# Minibinder design against a YdjC-like protein

Target, a YdjC-like protein from Candidatus Koribacter versatilis: MRVILHADDLGISSVVNESVFCLLDEGRLTSASILANGPEFREAARLSKFFPHCSFGMHLNLTEFAPLLPSAGLAPFLSSDGSFQRKAIPLRLDGQVQRAVVKEWRAQIACLRNAGVTISHIDSHHHIHTRLALLPCLLEVCAEEKIDRVRLRHTFTGNEALSRWRIDNLLYNWTLRQSFTCTDEFGPLLAYVKGPHRLPESCTAELMVHPGHENYSQETSALTYCGSRDFLSQHERISYLDLN

Starting binder, 67 residues in three helices: SDDEEADREILALIDFYANLVGEKFGKTPAQIEAVRRRARERQLEFARTGDPRLIVEMFRLLNLLTQ

Computed backbone of the complex, before any changes:
């Protein structure tokens, strides 16, 4: 199997940045994505330049921290203090909201590029880019910014039973593949190593971790312990730069 | 319910996929509508019966648009 070992949330804190860059330096990660709205994104952008063989993505955001371009159209995503928060959204957004999301996401991309990051792919904070209501925004942003690599919705979570959730994700991902270059599979590292799910040897997969987050210490242990060592020796490590 | 919400999203995705992919591969509006309707029928019957073979058929129908 060819695996992208990916850390989310670069730029969210100095602790996360330190943890992720240590793992990148040790070759235990091959990819990370940067949160432009995060308070430590400039440090993450600066340090990323020392890892030209790793991929660094745009971690799109509508769920935490302040917008880069506040506007009335972002109201469905904002708390009372004007910062983003996770909110329920309908299946379709009106045109004003869509335009505001596109402008904000393009500002996030510009922010990383101005800091010197070469953006290899798109994913998002709390997987917001995979909401159907936001798919038109994602298509527009990626076309305008010439980004053609995008993270899938989860293809496994450790539950392999057929469900409406799994069917929904399969169809969403099939739709993404019509416009973007994607891995064959995506899910949490722990769900893969601990679960019954086994992928074909010819498969490409992204395996996600959150180093430096106190609620995710078990993920980091899986990368640094004997299970991670066996995993790394059994699979070819790639980045989004190697994805075609 | 969560199942009903997911079923509504799957129907919306069928519509989105059929329009996006049908236009990309040069299908006529009539061809797109025919596939969309048949795929939606399979999903609606799956929502009622739970028969997984209907989902396999739904994906096969949608794949006709990529020809």
């Amino acid at each position: 199997m060819r695996v992208i070992l990916h850390a989310d949330d670069l730029g969210i804190s100095s602790v996360v940045n330190e943890s992720v860059f240590c793992l990148l330096d040790e070759g235990r990660l091959t990819s990370a994505s940067i949160l432009a709205n995060g308070p430590e994104f400039r440090e993450a952008a600066r340090l990323s330049k020392f890892f030209p063989h790793c991929s660094f993505g745009m971690h799109l955001n509508l769920t935490e921290f302040a917008p880069l371009l506040p506007s009335a159209g972002l109201a469905p995503f904002l708390s009372s203090d004007g910062s983003f928060q996770r909110k329920a959204i309908p299946l379709r957004l009106d045109g004003q909201v869509q335009r505001a999301v596109v402008k904000e996401w393009r500002a996030q991309i510009a922010c990383l590029r101005n800091a010197g990051v070469t953006i290899s792919h798109i994913d998002s904070h709390h997987h917001i880019h995979t909401r159907l209501a936001l798919l038109p925004c994602l298509l527009e942003v990626c076309a305008e910014e010439k980004i053609d690599r995008v993270r899938l919705r989860h293809t496994f979570t450790g539950n392999e039973a057929l469900s409406r959730w799994r069917i929904d994700n399969l169809l969403y991902n099939w739709t993404l593949r019509q416009s973007f270059t994607c891995t064959d599979e995506f899910g949490p590292l722990l769900a893969y190593v601990k679960g019954p799910h086994r992928l074909p040897e010819s498969c490409t997969a992204e395996l996600m971790v959150h180093p430096g987050h106190e609620n995710y210490s078990q993920e980091t242990s899986a990368l640094t312990y004997c299970g991670s060592r066996d995993f790394l020796s059994q699979h070819e490590r790639i980045s989004y730069l190697d994805l075609n | 319910s969560d199942d009903e919400e997911a079923d509504r999203e799957i129907l919306a995705l069928i519509d989105f996929y059929a329009n996006l992919v049908g236009e990309k591969f040069g299908k006529t509006p009539a061809q797109i509508e025919a596939v969309r309707r048949r795929a939606r029928e399979r999903q609606l019957e799956f929502a009622r019966t739970g028969d997984p073979r209907l989902i396999v058929e739904m994906f096969r129908l949608l794949n006709l648009l990529t020809q």

The site was largely helical, with a nonpolar stretch of target residues running from Leu132 to Trp174 by way of Ile167 and Leu171, and the charged Arg153, Arg164 and Asp168 toward one end. All structures and changes in binding described here were predicted, and none was measured. Each variant was compared with its parent, the best design up to that point.

## 1. L13M

L13M sent computed binding sharply down. In the binder's first helix, Leu13 had packed against target Leu132, Asp168, Leu171 and Tyr172, whereas methionine reached only Asp168. A compact, branched side chain may have suited this pocket better than a flexible one.

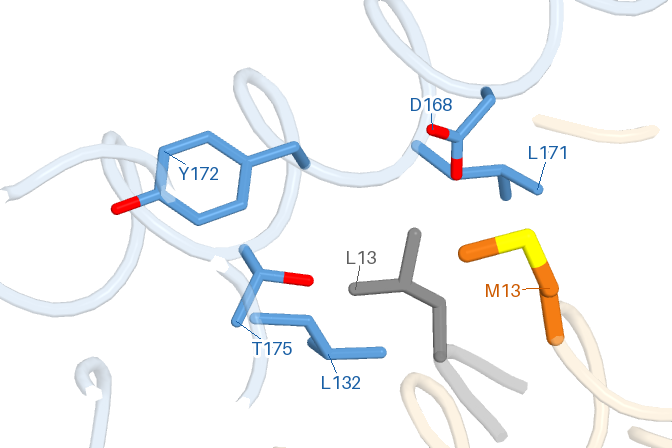
L13M beside target Leu132, Asp168, Leu171 and Tyr172, with the old side chain gray, the new one orange and target residues blue. Throughout, dashed lines are the polar contacts of just the one model drawn; the description keeps to bonds found in a majority of the models.

## 2. L13M and N63D

With L13M and N63D, the variant was predicted to bind much worse. Met13 touched target Leu132 and Asp168 but missed Leu171 and Tyr172. In the third helix, Asp63 hydrogen-bonded to target Trp174, where asparagine had packed, yet this did not rescue the design.

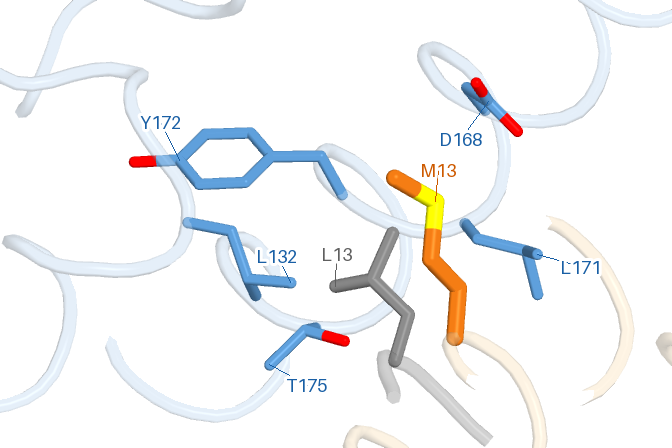
L13M with target Leu132, Asp168, Leu171 and Tyr172.

## 3. I10T and L13M

Pairing I10T with L13M lowered computed binding. The smaller threonine gave up isoleucine's packing on target Ile167 and Asp168, and Met13 again met only Asp168. The fall was milder than with L13M alone, which the contacts did not explain.

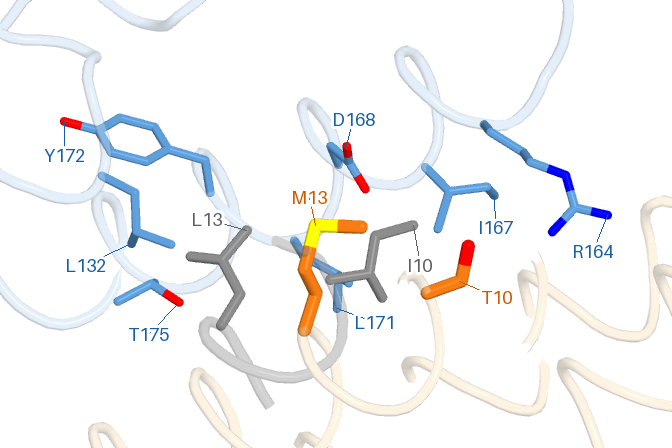
I10T and L13M near target Leu132, Ile167, Asp168 and Leu171.

## 4. F59L, L62F and T66D

The third-helix swaps F59L, L62F and T66D were predicted to bind far worse. Phe59 had covered target Leu170, Leu171 and Trp174, and Leu62 had also rested on Trp174. The variant could not be placed reliably, leaving the cause uncertain.

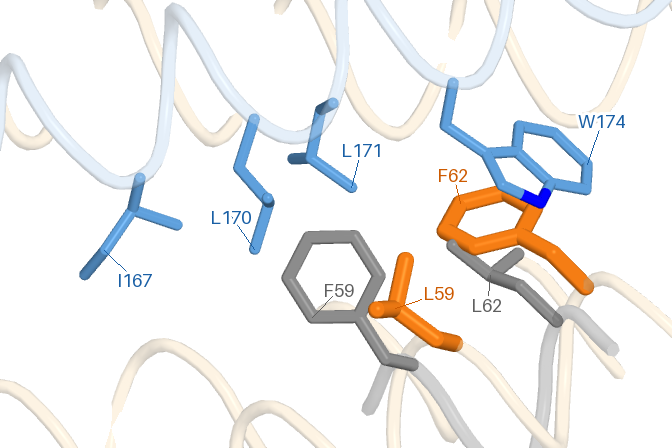
F59L and L62F by target Leu170, Leu171 and Trp174.

## 5. R8E, I14A and Y17R

Computed binding dropped steeply with R8E, I14A and Y17R. Binder Arg8 and Ile14 had only grazed the target, while Tyr17 had lain against its Trp174, Thr175 and Gln178. No dependable complex emerged to show which swap mattered.

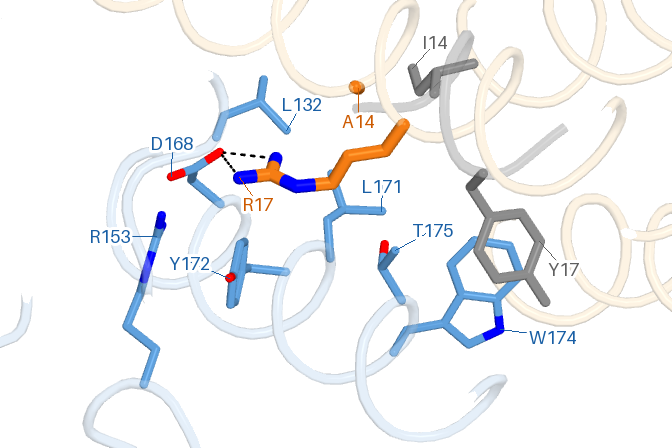
Y17R and I14A near target Leu171, Trp174 and Thr175.

## 6. N63V

N63V was predicted to bind better and became the parent. Valine packed on target Trp174 just as asparagine had. The gain plausibly came from setting a nonpolar side chain against the indole ring, since a polar amide is costlier to remove from water.

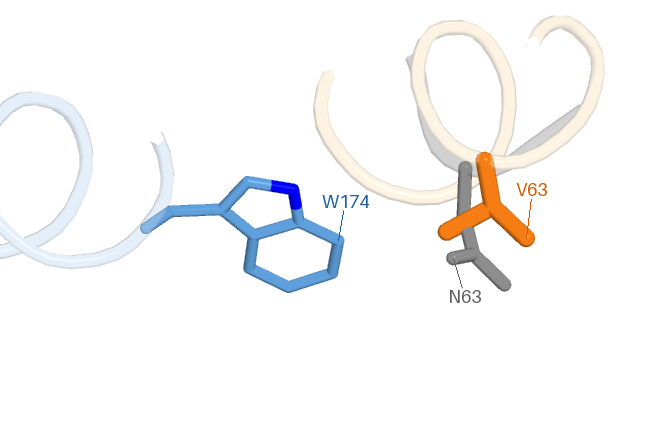
N63V next to target Trp174.

## 7. L20Y

L20Y left computed binding about level, and the parent was kept. Leu20, in the first helix, had hardly reached the target. Tyrosine packed on target Leu139 and hydrogen-bonded to Ser179, but these added contacts brought no evident benefit here.

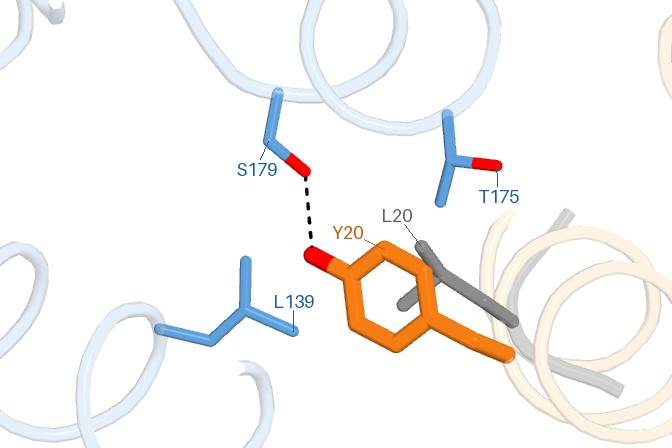
L20Y with target Leu139, Thr175 and Ser179.

## 8. E9R and L13M

The combination of E9R and L13M was predicted to bind much worse. Binder Glu9 had formed a salt bridge with target Arg153 and packed on Leu91, Leu132 and Asp168; arginine lost the bridge and merely brushed the rest. Met13 kept most of leucine's partners this time, so a poor result did not require an emptied pocket.

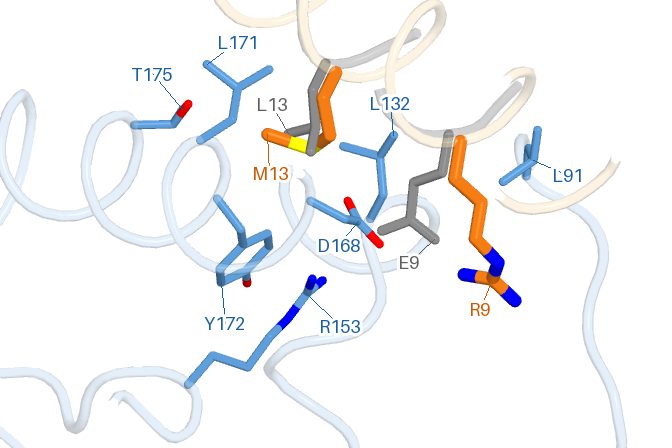
E9R and L13M among target Leu91, Leu132, Arg153, Asp168 and Leu171.

## 9. E9H, I55M and F59W

E9H, I55M and F59W together cut computed binding heavily. They removed the binder's acid beside target Arg153 and altered side chains that had packed on Ile167, Leu171 and Trp174. The modelled placement was too uncertain to separate their effects.

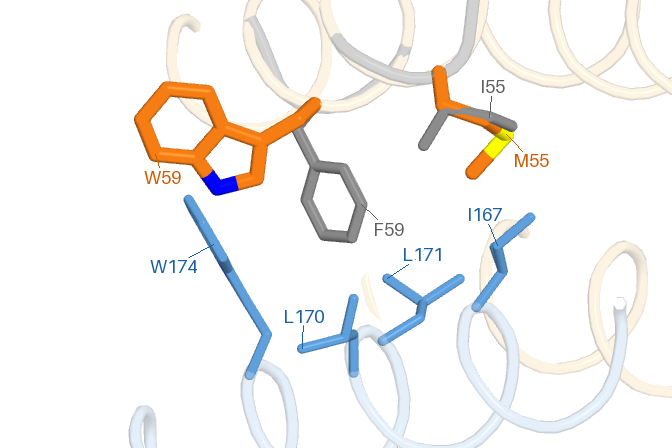
F59W and I55M, laid onto the earlier design's pose, with target Ile167, Leu171 and Trp174.

## 10. E9R

On its own, E9R was predicted to bind far worse. Arginine made a salt bridge with target Asp168, relieving the pairing of like charges there, but gave up the bridge to Arg153 and the packing on Leu91 and Leu132. Glutamate's reach and charge apparently fitted this mixed surroundings better.

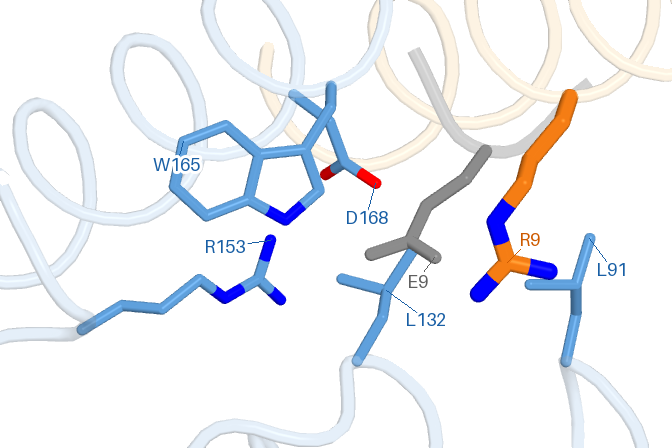
E9R with target Leu91, Leu132, Arg153 and Asp168.

## 11. E9D, L20F and A47Y

Computed binding fell a long way with E9D, L20F and A47Y. Aspartate kept the binder's charge at position 9 but shortened its reach, and tyrosine added bulk where Ala47, in the second helix, had hydrogen-bonded through its backbone to target Arg164. With no trustworthy pose, no single swap could be blamed.

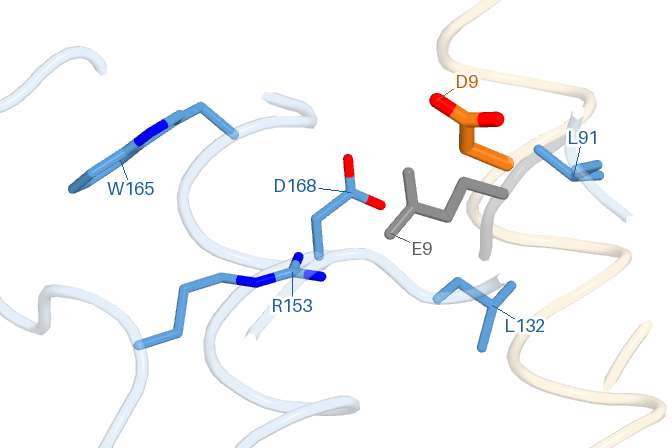
E9D near target Leu91, Arg153 and Asp168.

## 12. K24E, A47I and L62F

A variant carrying K24E, A47I and L62F was predicted to bind much worse. Binder Lys24 had donated a hydrogen bond to the backbone of target Gln178, which a charged glutamate cannot do. Positions 47 and 62 both grew larger as well, and the binder's position on the target was unresolved.

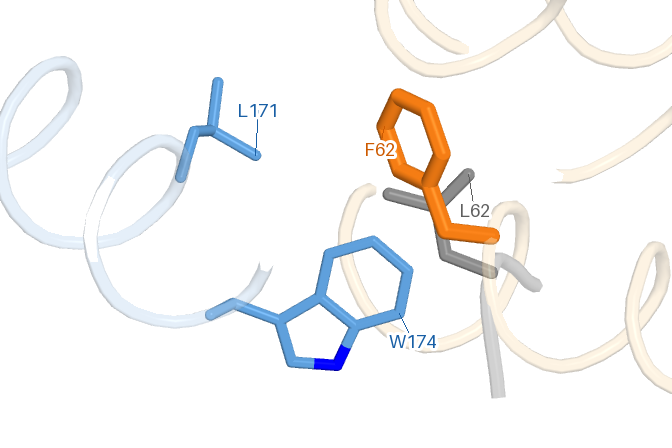
L62F beside target Leu171 and Trp174.

## 13. A6E

A6E drove computed binding far down. The small Ala6 had packed on target Arg164 and Trp165. Glutamate lost that fit and sat near target Asp168, already close to binder Glu9, so crowded negative charge was a likely cause.

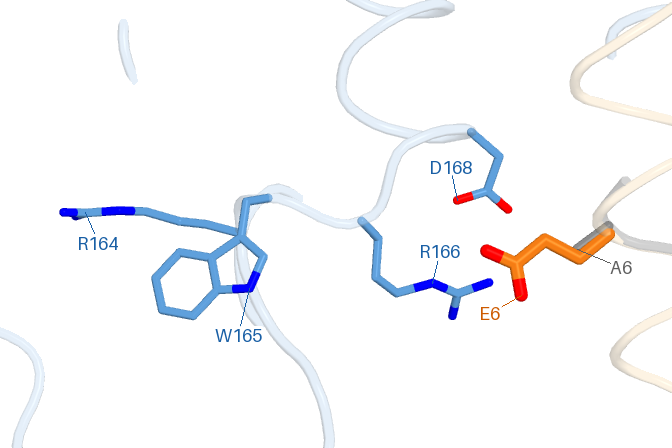
A6E with target Arg164, Trp165 and Asp168.

## 14. I10T and R60E

I10T with R60E was predicted to bind far worse. Thr10 exchanged packing on target Ile167 and Asp168 for a hydrogen bond to Asp168, while binder Glu9 slipped off Leu132 and Asp168. Position 60 had no consistent target contact in either form, so any effect of that charge reversal was presumably indirect.

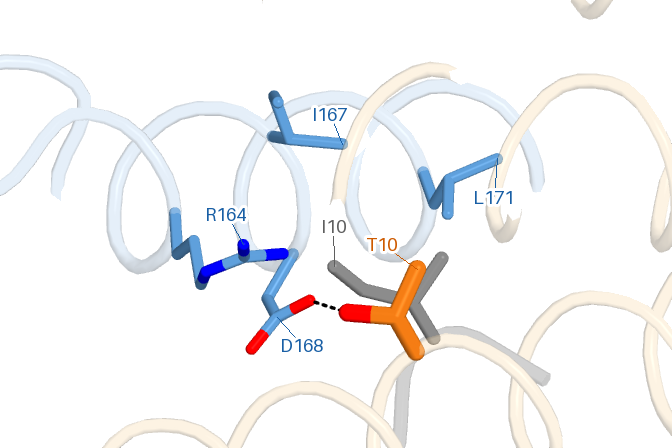
I10T near target Arg164, Ile167 and Asp168.

## 15. I10T, Y17A and Q31E

Computed binding went up with I10T, Y17A and Q31E, and all three were carried forward. Thr10 again hydrogen-bonded to target Asp168, and Glu31 stayed clear of the target. Ala17 lost tyrosine's hydrogen bond to target Trp174 and its contact with Gln178, but still packed on Trp174 and Thr175.

Binder Ile14 and Met58 now reached target Leu171, and Val21 reached Trp174. Removing the large ring may have let the helices settle closer, though no variant isolated that swap.

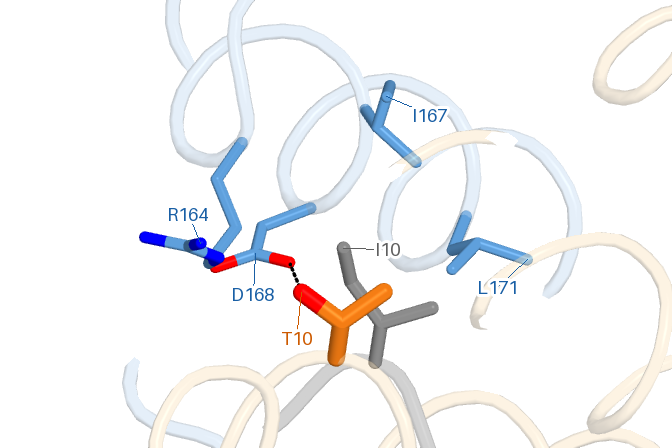
I10T with target Ile167, Asp168 and Leu171.

## 16. E9R, L13M and K24L

With E9R, L13M and K24L, computed binding went down sharply. Arg9 paired with target Asp168 but faced the like-charged Arg153, and binder Thr10 lost its hydrogen bond to Asp168. Met13 remained well packed, while Leu24 replaced a hydrogen bond to target Gln178 with simple packing. The first two swaps had each done badly alone, so little could be concluded about K24L.

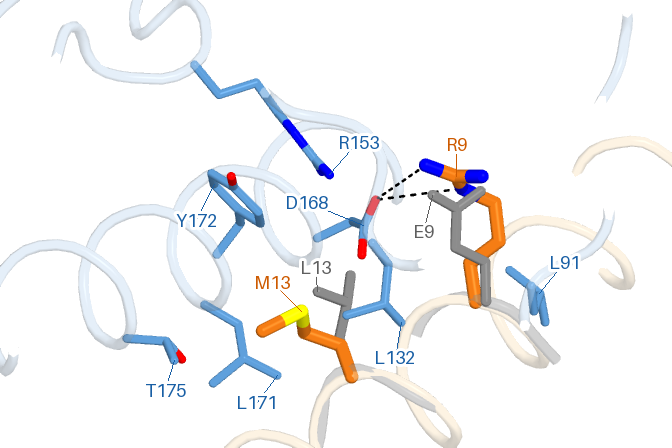
E9R and L13M beside target Leu132, Arg153, Asp168 and Tyr172.

## 17. L20Y and Q43F

L20Y plus Q43F was predicted to bind better and became the parent. Tyr20 kept leucine's contact with target Leu139 and added a hydrogen bond to Ser179, while Phe43, in the second helix, only skimmed Arg164 and Ile167. Binder Phe16 gained packing on target Thr175, but Glu9 lost its salt bridge and Lys24 its hydrogen bond. L20Y had been neutral in an earlier parent, so the gain may have come from Phe43, the pairing or the changed background.

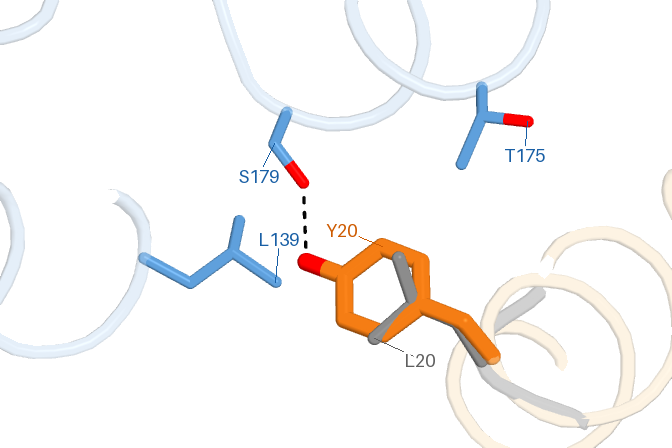
L20Y near target Leu139, Thr175 and Ser179.

## 18. A17M and F46M

A17M and F46M were together predicted to bind much worse. Met17 contacted target Leu171 and Thr175 instead of Trp174, and Met46 kept Ile167 but lost phenylalanine's contact with Leu162. Binder Leu13 came off target Leu171 and Phe16 off Thr175, suggesting that the first helix had been displaced.

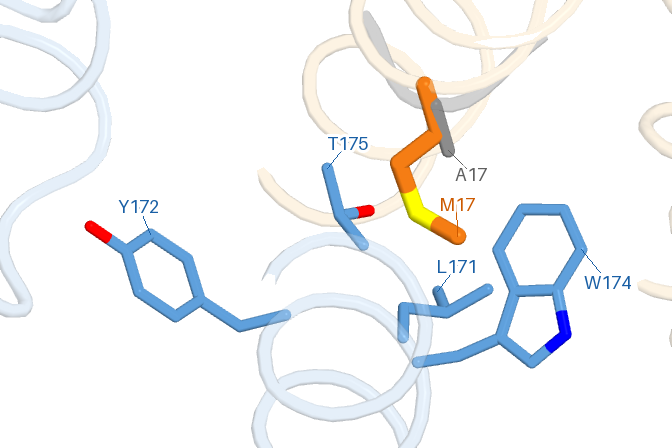
A17M with target Leu171, Trp174 and Thr175.

## The final design

Variant 17 was the best overall: SDDEEADRETLALIDFAANYVGEKFGKTPAEIEAVRRRARERFLEFARTGDPRLIVEMFRLLVLLTQ

It carried I10T, Y17A, L20Y, Q31E, Q43F and N63V. It was predicted to bind far better than the starting design, with a confidently modelled interface.

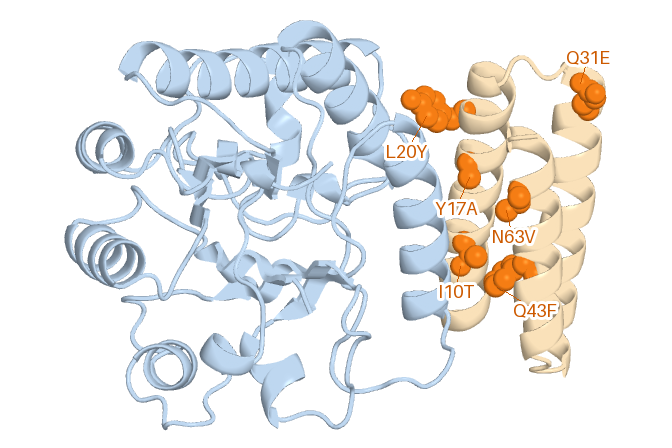
The final complex, with the target pale blue, the binder pale orange and side chains that differ from the start as orange spheres.

## What the predictions favored

The target favored a close nonpolar fit. Binder Leu13 filled the pocket by target Leu132, Leu171 and Tyr172, and Phe16 covered Leu135, Pro136 and Leu139. Binder Phe46 and Ile55 lay on target Leu162 and Ile167, while Phe59, Leu62 and Val63 gathered around Trp174. The clearest single gain was a small nonpolar residue at position 63. Alanine at 17 and tyrosine at 20 belonged to improved designs, but only in combination with other swaps.

At the charged end, binder Asp7 paired with target Arg164, and Thr10 offered Asp168 a neutral hydrogen bond, though threonine did not help in every background. Glutamate remained the preferred residue at position 9, even though its bridge to target Arg153 was absent from the final model.

The predictions argued most directly against methionine at binder position 13, arginine at 9 and glutamate at 6. Larger side chains at 47 and 62 also accompanied losses, but were never tested alone.